Biochemist: A phenylalanine sits on the strand where this minibinder meets its target, a PH domain-containing protein from Sphingomonadales.

The target is: MSAREVLFVGDEKAGKEIADFVSTLLLEGEQVVIATKGIRDGCAFTNRRILIVNKQGLTGKKVEVLSIALRSITAFSVENSGTFDLDAELKVYGSGFNLVEMKFTKGYKLKPVADLLAQAIL

The starting binder is: VDDEDDRSEIRLYPNALAVTVRRGGRVRELFVRLSPETLAQWANRSPDELMEFLEERLERRAA

A model of the two together, with the target as the first chain:
Amino acid sequence: MSAREVLFVGDEKAGKEIADFVSTLLLEGEQVVIATKGIRDGCAFTNRRILIVNKQGLTGKKVEVLSIALRSITAFSVENSGTFDLDAELKVYGSGFNLVEMKFTKGYKLKPVADLLAQAIL
Amino acid sequence: VDDEDDRSEIRLYPNALAVTVRRGGRVRELFVRLSPETLAQWANRSPDELMEFLEERLERRAA
């Protein structure tokens, strides 16, 4: 099953909204490291997994959360064009899930995310 | 000139490979968990060749 999403980073307040939402779902010892929100989607990177939040339905009352364990990730790629790119893209590959593609608005710094993922792989 | 004067590189880690390819102002980095023995087999390939090869394998397995 493929979880391909387009995420656009909101402001810092929007990322906090996602962090607060997923905080009720976290395991003992799990903490959000990075959170960001797009128009209808959000993403939280924790010390254990990636949580992709998607609001469903006309009212948005139904929420789907896709959970991807960091230990299941075997590869990732980051793509940026020079300084004036409109988008940044992250692809995550691993065992037991299909490719996950995440897009971020221009200017979003993916280095903290890439560092988190690299440390999970090393 | 239309020559892509880009810097591409391969970085080796004990259990992983990072490939960076710069083309036409785009920068793409791929980070893959691999054994040291597998890395040695591919160290002589260009970054572009390795990027394409690895992505194709990852996409095939992911599909």

Structural biologist: That is target F76, in the stretch from T74 to N80 that pairs with the binder's third strand. All structures and binding effects here are computed, not measured. Each step is compared with the template, the best design so far.

Biochemist: What do binder edits E4->P, E29->Y and F31->V do to binding?

Structural biologist: They are predicted to enhance it, giving a new template. Y29 keeps its backbone bond to target V78 and adds contact with F76 and A114. V31 still touches F76, trading A118 for I121, while position 4 stays off the interface. Covering more nonpolar surface may help, but no edit is isolated.

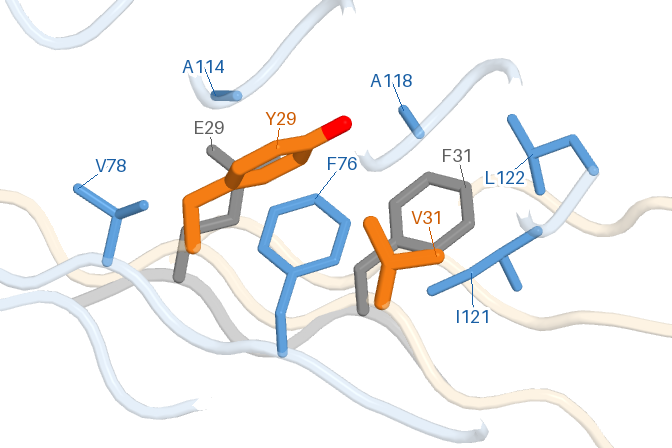
F31->V and E29->Y near target F76, A114 and I121, with old side chains gray, new ones orange and target residues blue. Here and below, any dashes link polar atoms that lie close in one sampled model; the text counts only contacts that most of the models share.

Biochemist: How would R26->E, Y29->L and V31->R change engagement?

Structural biologist: Modelled engagement weakens sharply, leaving no reliable placement. Plausibly, E26 repels target E79, formerly its salt-bridge partner, and R31 brings charge against nonpolar F76 and I121.

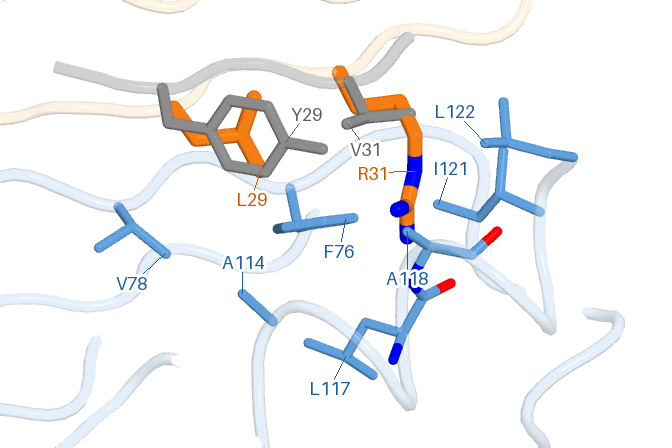
V31->R and Y29->L, laid onto the earlier pose, near target F76 and I121.

Biochemist: R26->K with L30->F: gain, loss or wash?

Structural biologist: A predicted loss. K26 retains the salt bridge to target E79, and F30 lies against S77 as leucine does, so the contacts don't explain it.

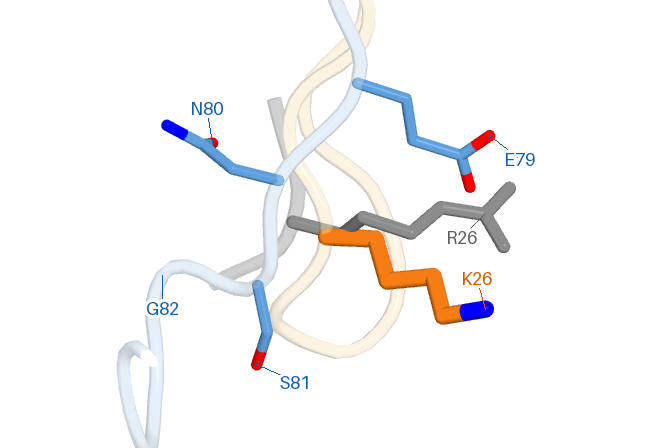
R26->K beside target E79 and S81.

Biochemist: Will the target be bound less tightly after L30->Q and L58->Y?

Structural biologist: Yes, in the prediction. Q30 still meets target S77, and Y58, on the binder's second helix, keeps A75 and Y93, adding a backbone hydrogen bond to Y93. Binder N15 gains a bond to I121, but binder E59 loses its links to K91 and Y93, which may contribute.

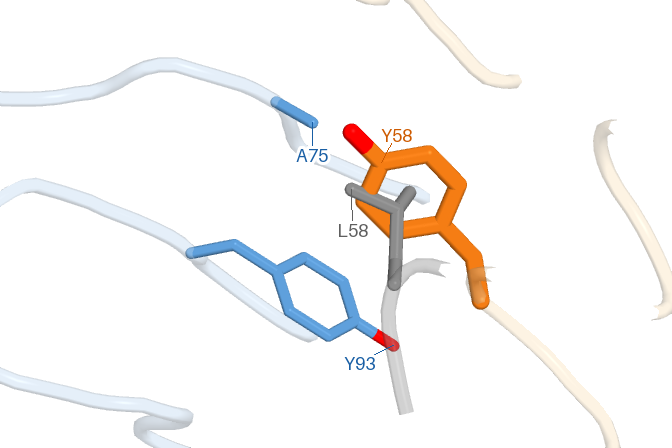
L58->Y beside target A75 and Y93.

Biochemist: Explain the effect of V27->T, R45->M and R57->E.

Structural biologist: They impair predicted binding. T27 preserves the backbone pairing with target N80, and positions 45 and 57 have no steady target contact before or after. The cause isn't visible at the interface.

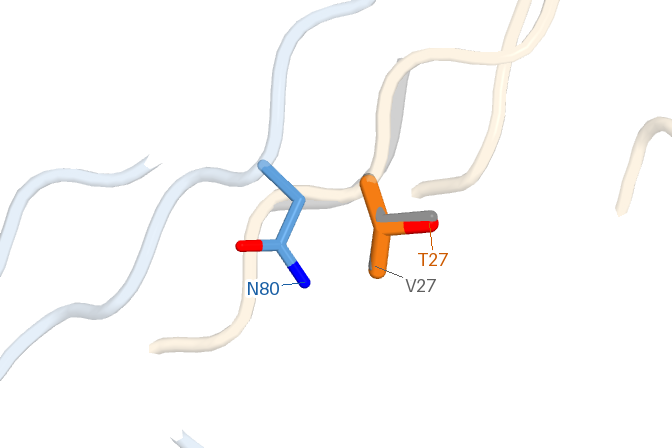
V27->T beside target N80.

Biochemist: What happens to engagement with G25->P, V27->Q and Y29->F?

Structural biologist: It is expected to weaken. Backbone bonds to target G82, N80 and V78 survive, but F29, lacking the hydroxyl, no longer reaches A114. Proline could also strain the loop at 25.

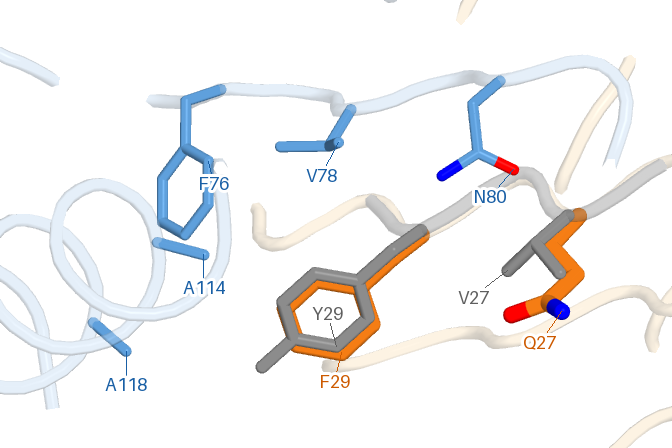
Y29->F and V27->Q near target F76, N80 and A114.

Biochemist: A quick check on V31->F, L58->Y and E59->V?

Structural biologist: A computed wash, so the template stays. F31 adds target A118 and L122, and binder N15 and R33 gain hydrogen bonds to the target's backbone. However, Y58 only grazes Y93, and V59 touches K91 without glutamate's polar bonds. Gains and losses may cancel.

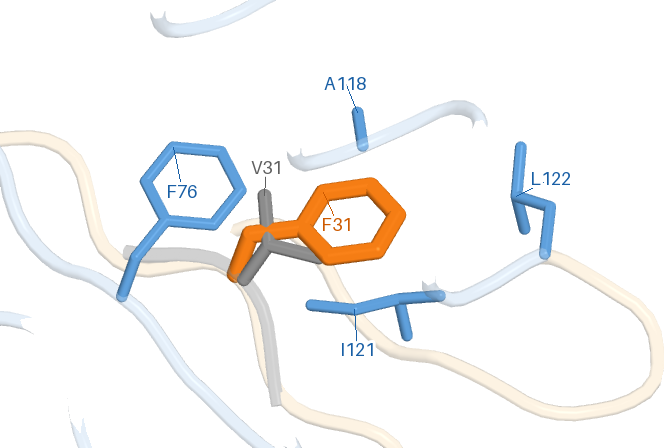
V31->F among target F76, A118, I121 and L122.

Biochemist: Does the grip loosen with R28->T, L30->E and E59->R?

Structural biologist: Yes, the predicted grip is far looser, with no dependable pose. Charge is a possible reason: the binder loses an arginine beside target E79, gains an acid nearby at 30, and turns K91's salt-bridge partner positive.

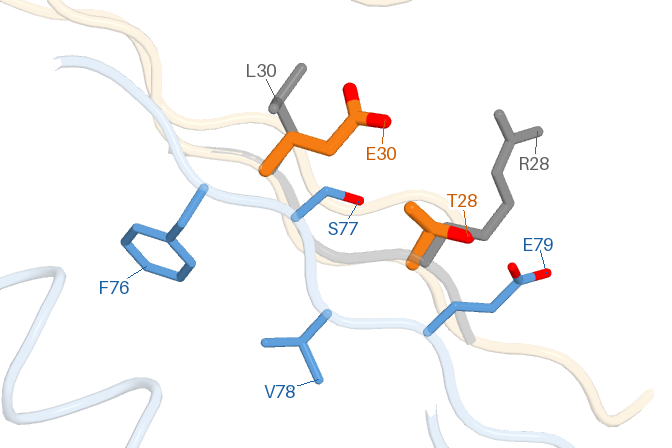
L30->E and R28->T near target S77 and E79.

Biochemist: What do G24->S, R33->Y and L58->F do to binding?

Structural biologist: They severely impair it in the model, and the binder's position becomes uncertain. In the template, R33 hydrogen-bonds to the backbone of target A120 and I121, which tyrosine probably cannot mimic. The edits in the loop at 24 and against Y93 at 58 could also matter.

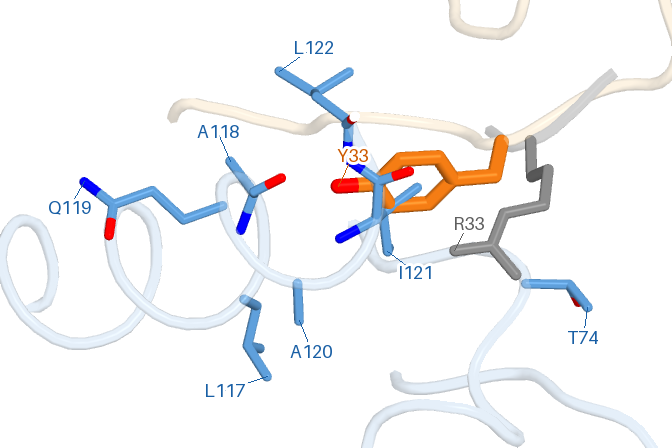
R33->Y, laid onto the earlier pose, near target T74, A120 and I121.

Biochemist: How would L17->V and V32->A alter engagement?

Structural biologist: They strengthen predicted engagement, and both enter the template. Position 17, on the second strand, makes no steady target contact. A32 still touches target A75, while binder R33 loses its packing against T74. Smaller side chains might let the sheet settle better, but no new contact accounts for it.

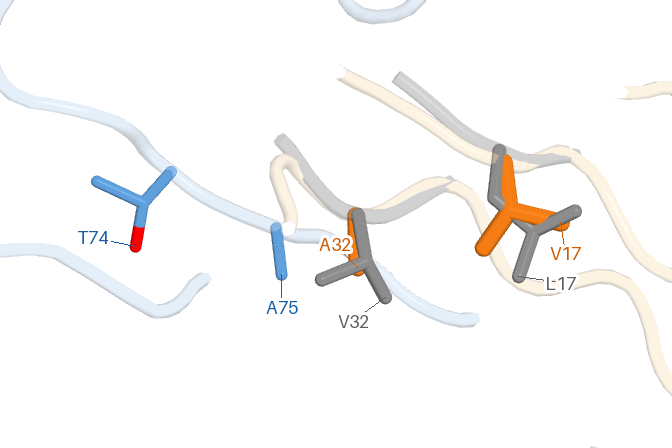
V32->A and L17->V with target T74 and A75.

Biochemist: Gain, loss or wash for R22->H and R26->H?

Structural biologist: A wash, as modelled, and neither is kept. Position 22 stays clear of the target. H26 exchanges the E79 salt bridge for a hydrogen bond to the backbone of N80, which may compensate.

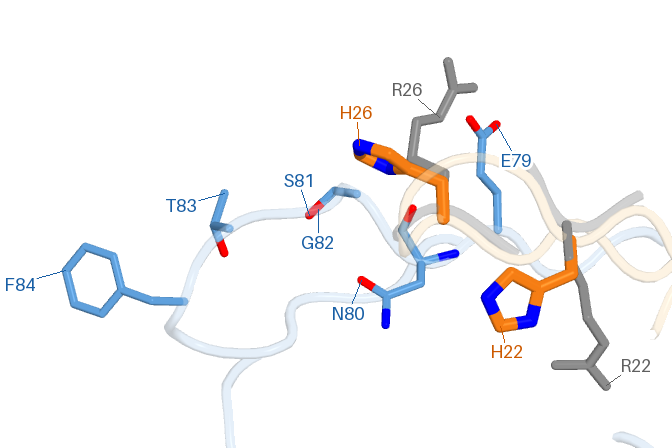
R26->H and R22->H with target E79 and N80.

Biochemist: Is the target held less tightly after Y13->F and A62->N?

Structural biologist: No, about equally tightly by prediction, and the template stands. F13, on the first strand, still rests on target L122, suggesting the hydroxyl is dispensable. N62, near the helix end, keeps L99 but loses Y93.

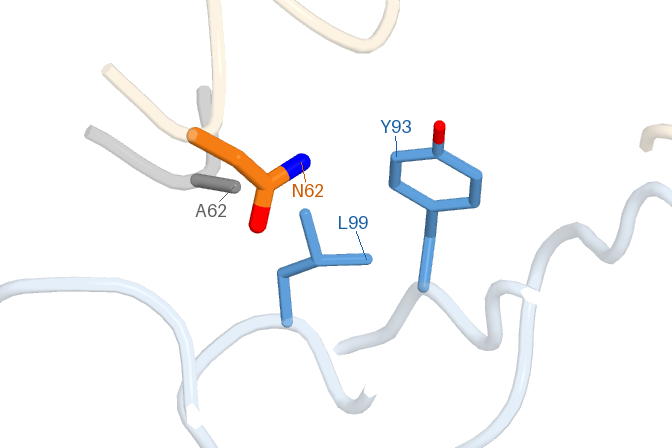
A62->N beside target Y93 and L99.

Biochemist: Explain what G25->L and V27->T do.

Structural biologist: They leave computed binding about unchanged and aren't kept. Like glycine, L25 merely brushes the target around G82. T27 still pairs with N80 through its backbone, which either side chain allows.

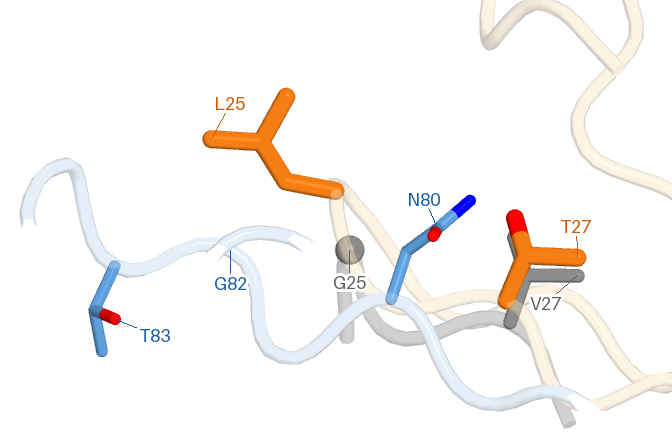
V27->T and G25->L near target N80 and G82.

Biochemist: How does engagement respond to G25->T, V31->K and E59->Q?

Structural biologist: It is predicted to weaken greatly. T25 stays peripheral. K31 bonds to the backbone of target A118, but loses L122 and puts charge beside F76 and I121, probably at a cost. Q59 gives up the salt bridges to R4 and K91 and the hydrogen bond to Y93.

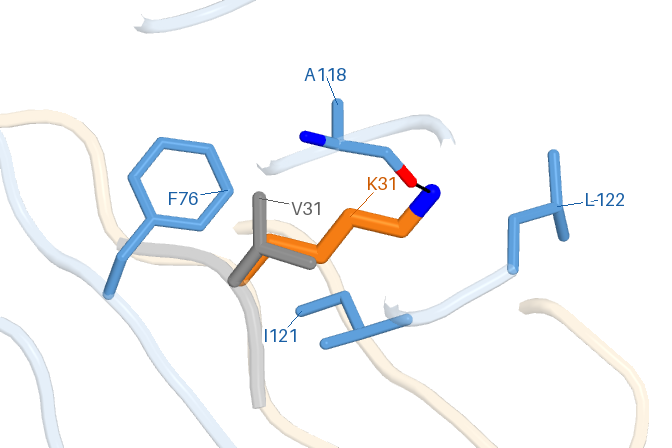
V31->K among target F76, A118, I121 and L122.

Biochemist: And R28->K with E59->M: gain, loss or wash?

Structural biologist: An expected wash, leaving the template alone. K28 adds a salt bridge to target E79, which arginine only leans on. M59 replaces glutamate's polar bonds with nonpolar contact to Y93 and L99, so these changes may balance.

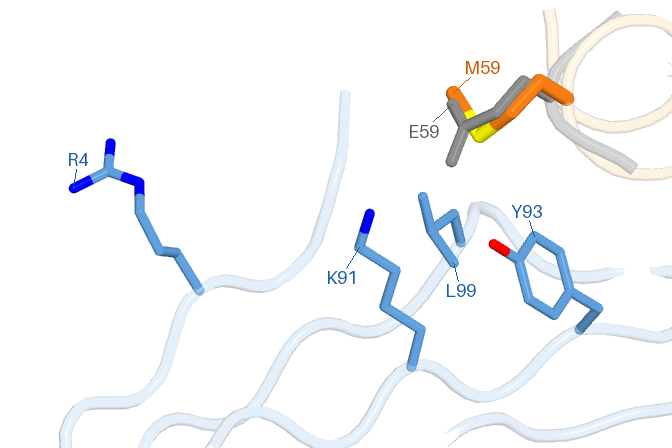
E59->M among target R4, K91, Y93 and L99.

Biochemist: Will binding be looser after Y13->Q, R22->N and R33->L?

Structural biologist: Yes, the model has it looser. Q13 still meets target L122, and N22 has no steady partner. L33 keeps its backbone bond to T74 but cannot hydrogen-bond to A120 and I121, a plausible cause.

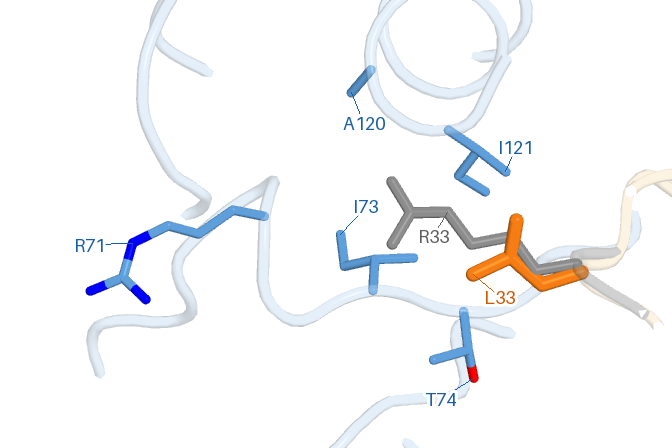
R33->L near target T74, A120 and I121.

Biochemist: What do V1->Q, A16->G and R28->K do to binding?

Structural biologist: They enhance predicted binding and are carried forward. Q1 stays off the interface, and K28 again bridges to target E79. G16 only skims L122, as alanine does, but neighbouring binder N15 now touches L122 and bonds to the backbone of I121. Removing the methyl may make room, though credit can't be assigned.

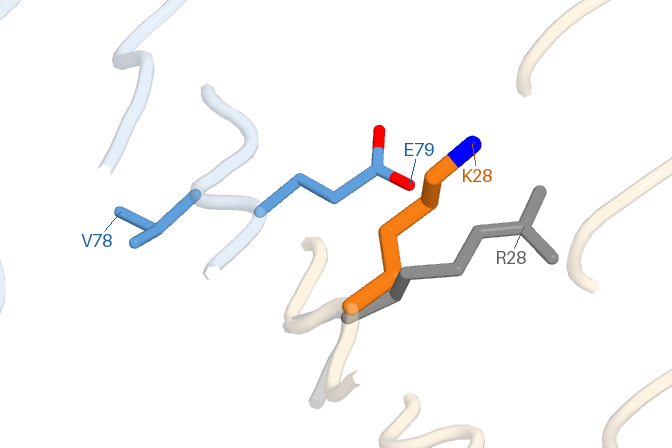
R28->K beside target V78 and E79.

Biochemist: Which design is best overall?

Structural biologist: This latest template, with a confident modelled interface and far better predicted binding than the start. It carries V1->Q, E4->P, A16->G, L17->V, R28->K, E29->Y, F31->V and V32->A.

Its sequence is: QDDPDDRSEIRLYPNGVAVTVRRGGRVKYLVARLSPETLAQWANRSPDELMEFLEERLERRAA

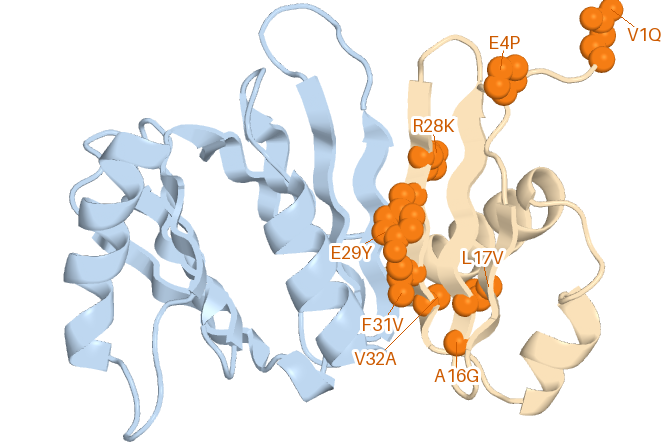
The whole final complex, target pale blue and binder pale orange, with side chains that differ from the start as orange spheres.

Biochemist: So what does this target want from a binder?

Structural biologist: The predictions favor a strand whose positions 27, 29, 31 and 33 pair with the backbone of target N80, V78, F76 and T74. They favor tyrosine at 29 and a nonpolar residue at 31 over F76, leucine at 30, a small residue at 32, and arginine at 33 to reach the backbone of A120 and I121.

Around that strand, basic residues at 26 and 28 suit target E79, while an aromatic at 13 and asparagine at 15 meet L122. On the helix, L58 covers A75 and Y93, and E59 complements R4 and K91, although methionine appears tolerable there.

The predictions argue against positive charge at 31 or 59, acids at 26 or 30, and replacing R33. Those warnings all come from combined edits, so each is an inference.